# Tuning a nanobody against a Lactobacillus GW domain protein

The target is a GW domain-containing protein from Lactobacillus, possibly just one domain of it, and the binder is a 124-residue nanobody.

Target sequence: MINGNSNYRIYQGMTHRGPVGSVGLARTFKYGNFQASAVKKVGKSKYYFVWIDGHKAGWLNQRAFLRNKISVVKKISLVNNTYYSFPTKDAINFATDLTGTVVNPNKVKAYQDEVLSNSASEHKITFTYGKAHAHTVVEVRGDAQEGVGVADKP

Starting nanobody: QVQLQESGGGLVQAGGSLRLSCATSTHLSSPYAVAWFRQAPGKEREFVAVLRLRRDSTDYANSVKNRFTISRDNAKNTVYLQMNSLKPEDTAVYYCAAVPRRVFNLGVDDFDNWGQGTQVTVSS

Computed backbone of the complex, before any changes:
Amino acid sequence: MINGNSNYRIYQGMTHRGPVGSVGLARTFKYGNFQASAVKKVGKSKYYFVWIDGHKAGWLNQRAFLRNKISVVKKISLVNNTYYSFPTKDAINFATDLTGTVVNPNKVKAYQDEVLSNSASEHKITFTYGKAHAHTVVEVRGDAQEGVGVADKP
Amino acid sequence: QVQLQESGGGLVQAGGSLRLSCATSTHLSSPYAVAWFRQAPGKEREFVAVLRLRRDSTDYANSVKNRFTISRDNAKNTVYLQMNSLKPEDTAVYYCAAVPRRVFNLGVDDFDNWGQGTQVTVSS
Repeated sequence: MINGNSNYRIYQGMTHRGPVGSVGLARTFKYGNFQASAVKKVGKSKYYFVWIDGHKAGWLNQRAFLRNKISVVKKISLVNNTYYSFPTKDAINFATDLTGTVVNPNKVKAYQDEVLSNSASEHKITFTYGKAHAHTVVEVRGDAQEGVGVADKP
Repeated sequence: QVQLQESGGGLVQAGGSLRLSCATSTHLSSPYAVAWFRQAPGKEREFVAVLRLRRDSTDYANSVKNRFTISRDNAKNTVYLQMNSLKPEDTAVYYCAAVPRRVFNLGVDDFDNWGQGTQVTVSS
């Protein structure tokens, strides 16, 4: 799966100094089916020769793909009494398997599935999928004020 | 911009049931959240229930938990609030609200689009 927030380009050629002949941004095909037929290292960078939906495309930096990874909101601040329980998996931005394919966030294991928002507290919630780990901190504020709150965004 | 229309309100005796409907002008999908709020006379609008379409997760205010159920019909662009074991304190105008992004807190200011409301009156 392509990282939609990146500006990596697909290149028609590769030299010993790097890729040449940009054909466009990889993110324009972020929903395409990418398959690699070759790999090459240039310096510290690894490039795949990719096919998109069965059509030849070109060389693309490995960093354009999401790999076995869990991305989460770093910190969530809940208003006391906003909910009976907060479902912790809602902190997951996305997760990918070893091939970089997006998985349903419900398949990610959460070491605590919910946080009660009825009293002041702080919870470190750990998530795992494959070999990837991440955590979010869920803070429940001490003052009860229904319907008011802030969450940090990634 | 999605438009919301509530229906199904009315008068019911305590202990009774009602089902509210929120029709949406377009099909809603991830990352929308759809919620019900209510406002009793002289009180502030308060959260009742939410359906988060991102994971199909639900949450409820403590005062309605185990009595109310939020759900949707994927075929009909409609979100429901099933209200069972109604009490006189459930009397309010009920509002449907929606927002096209993930929400963590469930205040009035966290939702972008609102319906016009439907009156629910629970008699003793």

Numbering runs sequentially along each chain, without an antibody scheme. Every structure and binding outcome here comes from a prediction model, not an experiment.

The starting design sits against a patch of strands, loops and helices. From CDR2, Arg52 and Arg55 form salt bridges with the target's Asp90, while Arg54 joins CDR3's Arg102 in hydrogen bonding to the target's backbone. Also in CDR3, Phe104 lies among nonpolar side chains and Asn105 reaches a strand edge. Framework residues meet the target's Tyr84.

Each round mutates the best nanobody so far, the incumbent, and is compared with it.

## The CDR2 arginines and the strand edge

Problem: Arg54 hydrogen bonds to the target's backbone at Ile92 and Asn93, and Asn105 does so at Ser77 and Val79. What does R54H/N105Y do?

Solution: The pair is predicted to bind far worse, and the model cannot place it reliably. Both mutations put rings where polar side chains meet backbone, so either could be responsible.

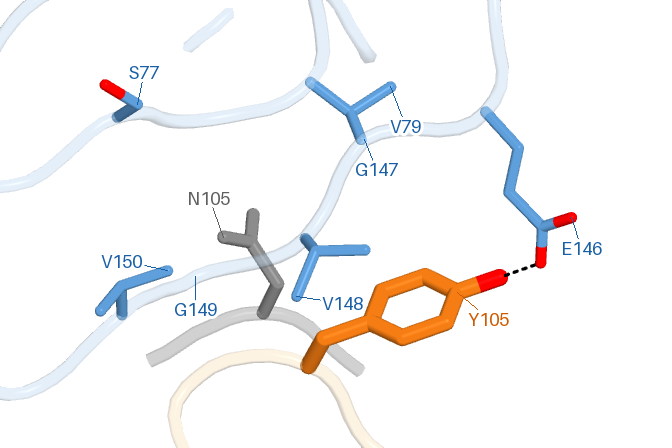
N105Y near the target's Ser77 and Val79, with the old side chain gray, the new one orange and target residues blue. These views use one predicted model apiece and draw its polar contacts as dashes; the discussion ignores those that don't recur across predictions.

Problem: Arg52 forms a salt bridge with the target's Asp90. How does R52N fare?

Solution: It is expected to be a much weaker binder, with no dependable docking. Asparagine is short and neutral, which suggests that charge, reach or both matter here.

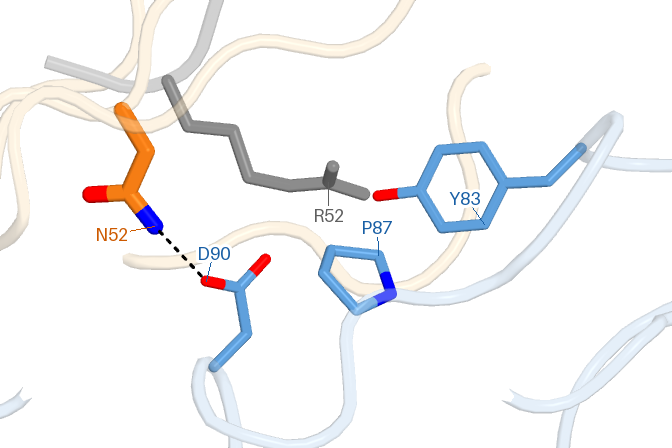
R52N beside the target's Tyr83, Pro87 and Asp90.

Problem: Asn105 also touches the target's Leu78, while Asp110 has no lasting contact. What about N105Y/D110E?

Solution: The combination is predicted to weaken binding sharply, and its placement is uncertain. Suspicion falls on Tyr105, shared with the first round, though it is never tested alone.

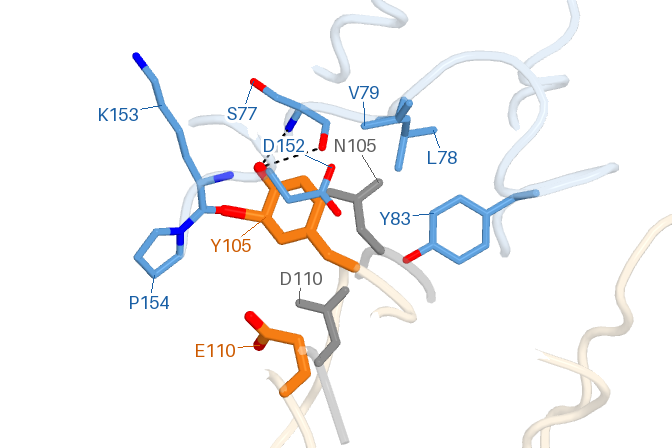
N105Y/D110E, with the target's Ser77, Leu78, Val79 and Tyr83.

Problem: Ser57 only grazes the target's Pro87 and Asp90, while Asn105 bonds to the strand edge. What follows from S57K/N105L?

Solution: This is expected to hurt badly, and no convincing complex emerges. Leucine is about asparagine's size, but its side chain cannot hydrogen bond. Lysine may add a cost of its own.

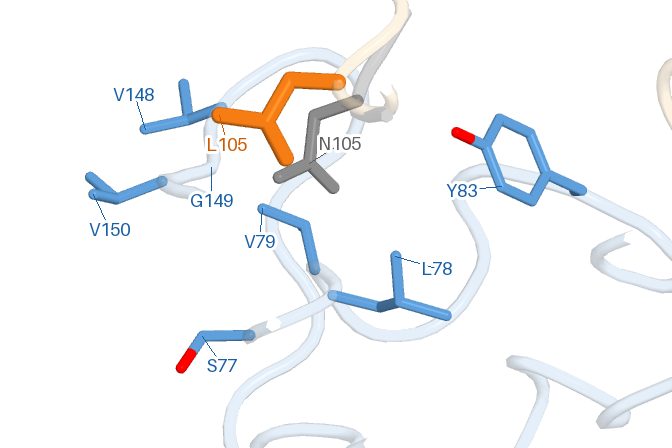
N105L, laid onto the earlier design's pose, near the target's Ser77, Leu78 and Val79.

## The nonpolar patch and the backbone around it

Problem: Asp59 rests against the target's Tyr83. Phe104 touches the target's Val73, Ile76 and Phe86, and its backbone bonds to that same Tyr83. What does D59E/F104L bring?

Solution: Binding is predicted to be far worse, with no trustworthy arrangement. Leucine may underfill the patch, though the longer acid at 59 could also contribute.

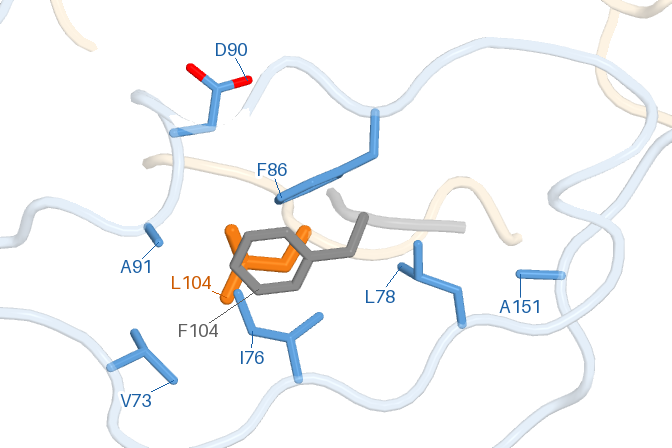
F104L among the target's Val73, Ile76 and Phe86.

Problem: Phe104's ring lies against those three nonpolar side chains. What happens when F104Y adds a hydroxyl?

Solution: The mutation is expected to hurt. Tyr104 keeps the target's Ile76 and Phe86 but loses Val73 and the backbone bond to Tyr83. A polar tip probably suits these greasy surroundings poorly.

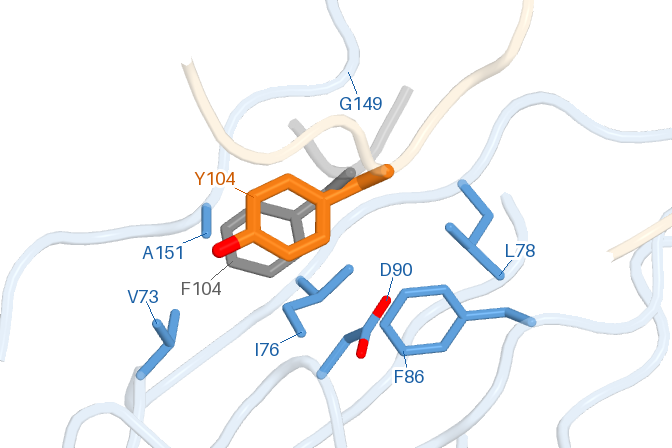
F104Y with the target's Val73, Ile76 and Phe86.

Problem: Asn105's amide meets the target's backbone at Ser77 and Val79. How does the similarly shaped N105D compare?

Solution: It is predicted to bind worse. Asp105 touches the target's Val79 and still bonds to its backbone, but Ser77 and Leu78 are lost. An amide both donates and accepts hydrogen bonds, whereas a carboxylate only accepts, which likely explains the missing bond.

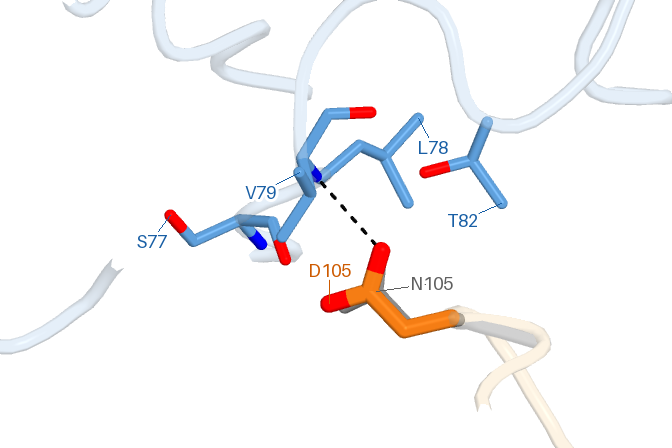
N105D near the target's Ser77, Leu78 and Val79, with the old binder laid onto the new pose.

## Around the target's Asp90

Problem: Arg54 reaches the target's backbone at Ile92 and Asn93. What is the effect of R54S?

Solution: A weaker binder is expected. Ser54 makes no persistent contact, presumably because it is too short to span the gap.

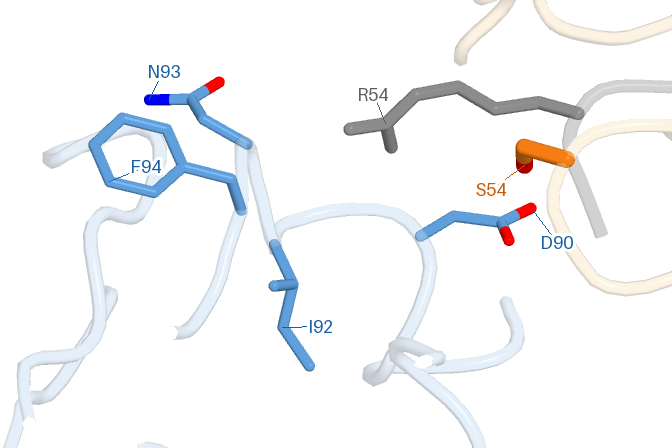
R54S near the target's Asp90, Ile92 and Asn93.

Problem: Arg55 lies against the target's Lys89, pairs with Asp90 and hydrogen bonds to Asn106. Where does R55L lead?

Solution: It is predicted to strengthen binding and becomes the incumbent. The pose shifts, with Leu55 nestling against the target's Pro87, Lys89 and Asp90 and bonding through its backbone to Asn106. The target's Asp90 gains a salt bridge and a backbone hydrogen bond from Arg54, plus contact with Arg102. Leucine plausibly relieves crowded positive charge while a neighboring arginine takes over the pairing.

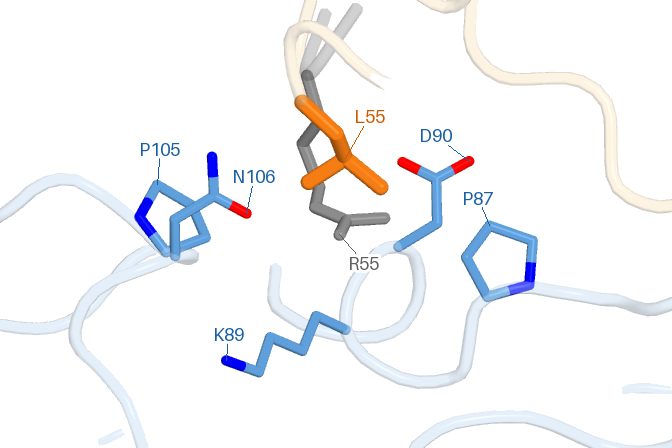
R55L among the target's Pro87, Lys89, Asp90 and Asn106.

Problem: In the incumbent, Arg52 touches the target's Pro87 and pairs with Asp90, while Asn105 holds its backbone bonds beside the target's Leu78 and Val79. What does R52Q/N105S do?

Solution: It is expected to be a far weaker binder, and the model finds no firm placement. Both replacements are polar, but glutamine lacks the charge and serine the amide. Their costs cannot be separated.

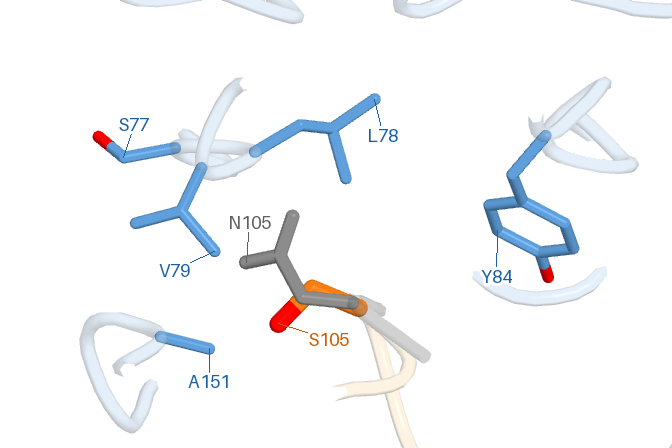
N105S near the target's Ser77, Leu78 and Val79.

## The CDR3 loop and its CDR2 neighbors

Problem: Asn105 bonds to the target's Ser77 and Val79, and Asp109 has no regular partner. How does N105T/D109E turn out?

Solution: The pair is predicted to weaken binding. Thr105 touches the target's Gly149 and Val150 instead, while Glu109 stays unengaged. The lost backbone bonds are the likelier cause.

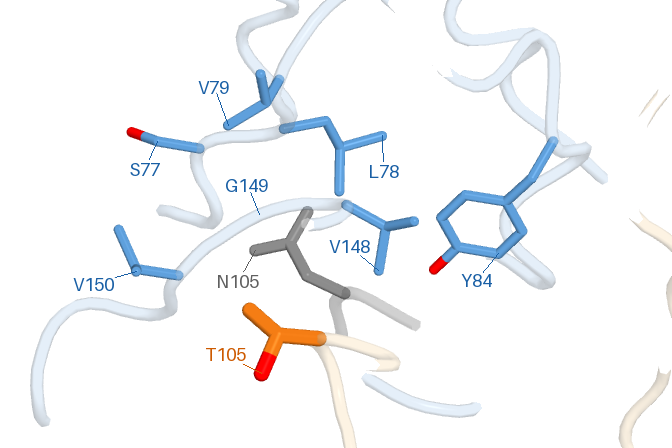
N105T with the target's Ser77, Val79, Gly149 and Val150.

Problem: Arg54 now pairs with the target's Asp90 and bonds to the backbone of Asp90, Ile92 and Asn93. What comes of R54T?

Solution: This mutation is expected to hurt greatly, leaving the docking unresolved. Like serine, threonine probably lacks the reach, and here there is also a salt bridge to lose.

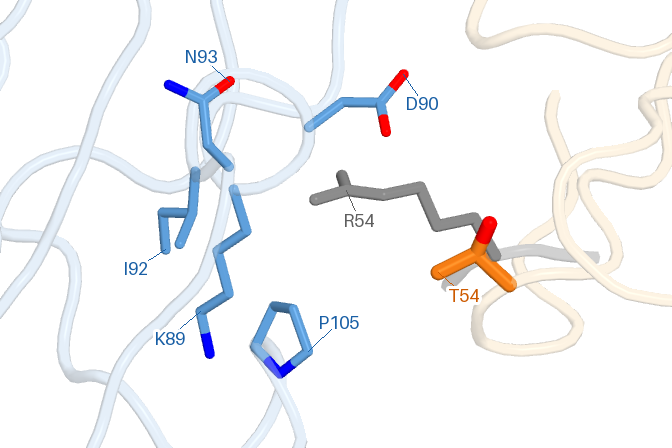
R54T, laid onto the earlier design's pose, near the target's Asp90, Ile92 and Asn93.

Problem: With Arg54 making those same bonds and Asp109 making none, what does R54N/D109E change?

Solution: The variant is predicted to bind worse. In a shifted pose, Asn54 hydrogen bonds to the target's Asp90, Phe104 picks up the target's Val73 and Asp90, and Glu109 remains free. A neutral amide seems to replace only part of arginine's network.

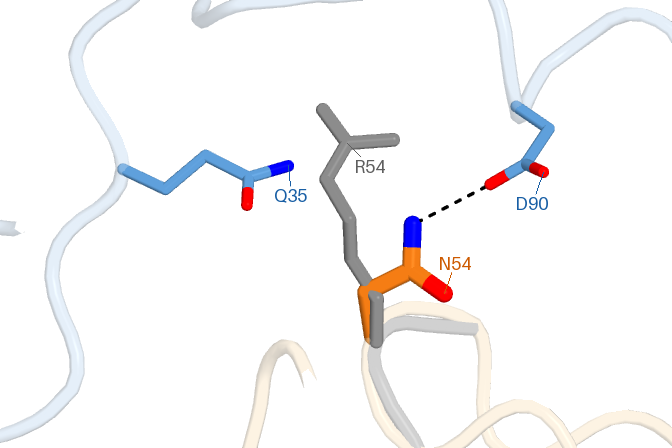
R54N with the target's Gln35 and Asp90, the old binder laid onto the new pose.

Problem: Leu55 contacts the target's Pro87, Lys89 and Asp90, and its backbone bonds to Asn106. What about L55P?

Solution: Proline is predicted to weaken binding severely. It touches only the target's Lys89 and Asn106, without the hydrogen bond. Arg54 gains contact with the target's Asn93 but loses both bonds to Asp90. Proline is rigid and lacks a backbone NH, so it may disturb the loop that positions Arg54.

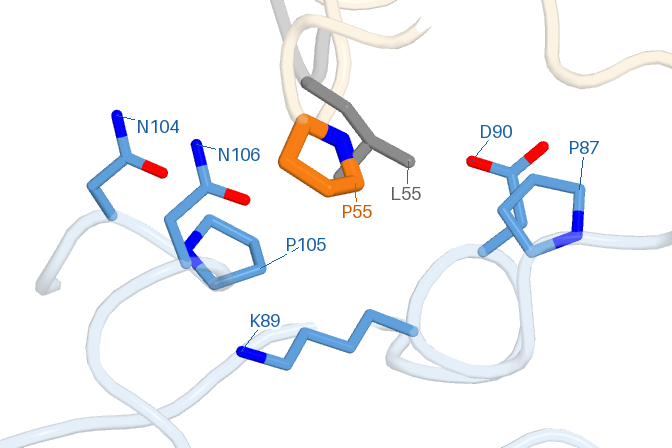
L55P near the target's Pro87, Lys89, Asp90 and Asn106.

Problem: Neither Asp109 nor Asp112 consistently touches the target. What is the result of D109V/D112Q?

Solution: A much weaker binder is expected, with no reliable fit. The contacts do not explain this. The acids might support CDR3's shape or balance the nanobody's charge.

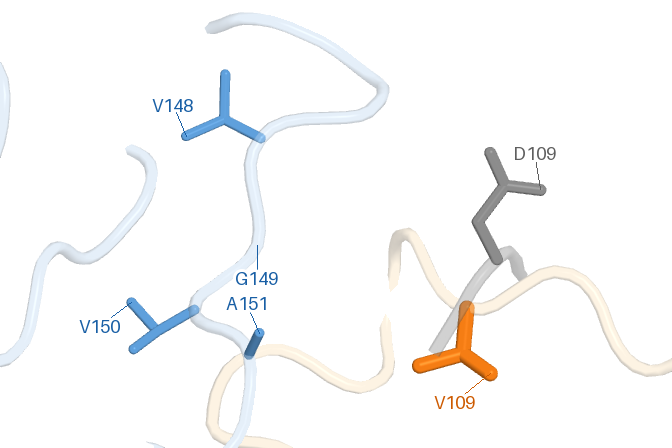
D109V near the target's Val148, Gly149, Val150 and Ala151.

## The faces around Phe86 and Pro87

Problem: Ser30 in CDR1 has no stable contact, and Phe104 currently touches the target's Ile76 and Phe86. How does S30N/F104W fare?

Solution: The pair is expected to be a stronger binder and takes over as incumbent. The pose shifts, Trp104 reaches the target's Val73 as well as Ile76 and Phe86, and Asp59 gains contact with the target's Ser85. Asn30 stays clear. The larger ring probably covers the patch more fully, though neither mutation is tested alone.

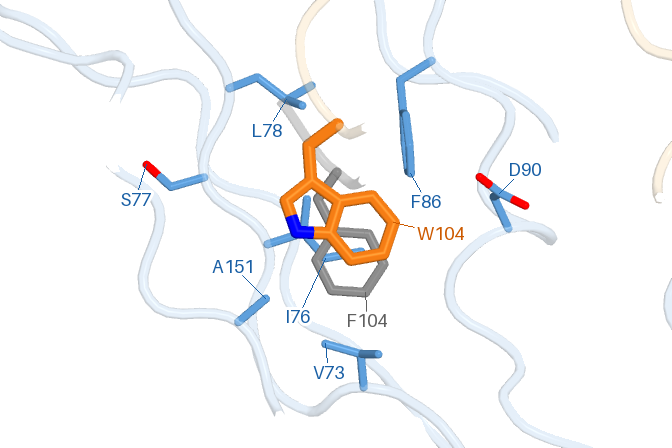
F104W among the target's Val73, Ile76 and Phe86.

Problem: Arg52 meets the target's Pro87 and Asp90, while Asp59 touches the target's Ser85 and bonds to its backbone. What does R52F/D59P do?

Solution: Together they are predicted to bind worse. The pose moves, leaving Phe52 against the target's Pro87 and Pro59 against its Tyr84 and Pro87. Leu55 trades the target's Pro87 and Asp90 for Pro105, and Arg102 loses its packing against Asp90. Trp104 gains a backbone bond to the target's Tyr84, but the new contacts apparently cannot repay the lost salt bridge and Ser85 bond.

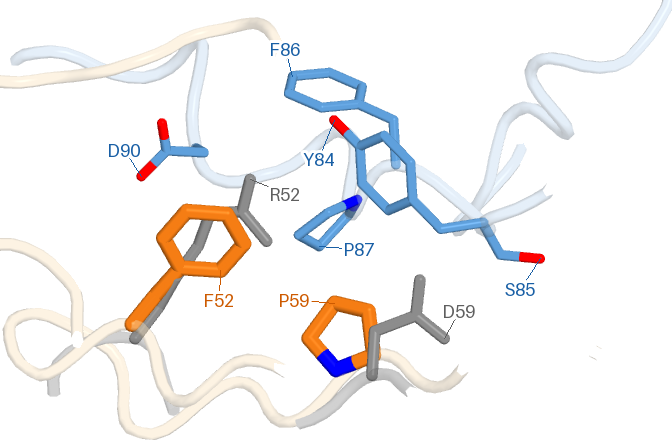
R52F/D59P with the target's Tyr84, Ser85, Pro87 and Asp90.

Problem: Arg54 bonds to the target's Asp90 and Ile92, and Trp104 covers the target's Val73, Ile76 and Phe86. What follows from R54L/W104M?

Solution: This is expected to hurt heavily, and the model settles on no clear complex. Leucine cannot make arginine's polar bonds and methionine lacks a broad ring, so both may contribute.

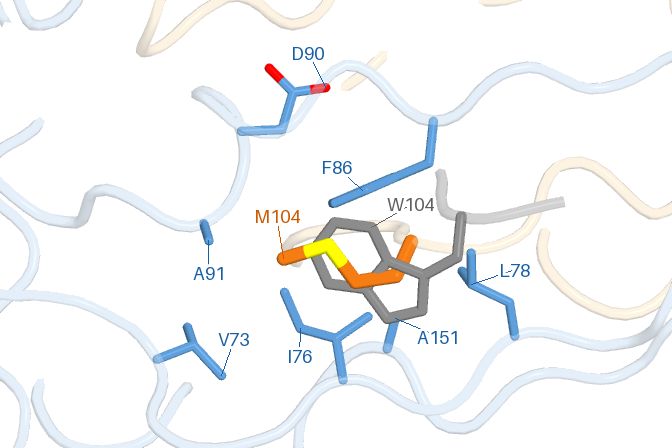
W104M with the target's Val73, Ile76 and Phe86.

## What this target wants

The best design carries S30N/R55L/F104W. It is predicted to bind far better than the start, with a confidently modelled interface.

Final nanobody: QVQLQESGGGLVQAGGSLRLSCATSTHLSNPYAVAWFRQAPGKEREFVAVLRLRLDSTDYANSVKNRFTISRDNAKNTVYLQMNSLKPEDTAVYYCAAVPRRVWNLGVDDFDNWGQGTQVTVSS

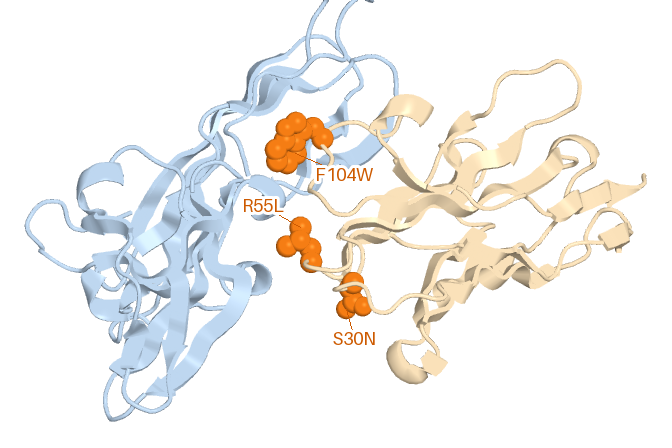
The final complex, with the target pale blue, the binder pale orange and side chains that differ from the start as orange spheres.

The predictions favor long, positive side chains around the target's Asp90. Arg52 and Arg54 form the salt bridges, while Arg102, never mutated, bonds to the target's backbone and Asn93. At neighboring position 55, leucine is preferred to both arginine and proline.

At 104 they favor a large, mostly nonpolar aromatic against the target's Val73, Ile76 and Phe86, with tryptophan in the best design. At 105 they favor asparagine, whose amide suits the target's backbone at Ser77 and Val79. Asp59 bonds to the target's Ser85, and the unmutated Phe47 and Leu106 rest against its Tyr84.

The changes predicted to be worth avoiding are neutral residues at 52 or 54, proline at 55, tyrosine at 104 and any tested substitute for Asn105. Leucine or methionine at 104 also look unfavorable, though they are seen only in pairs, as does removing Asp109 and Asp112 together, even though neither has a steady contact with the target.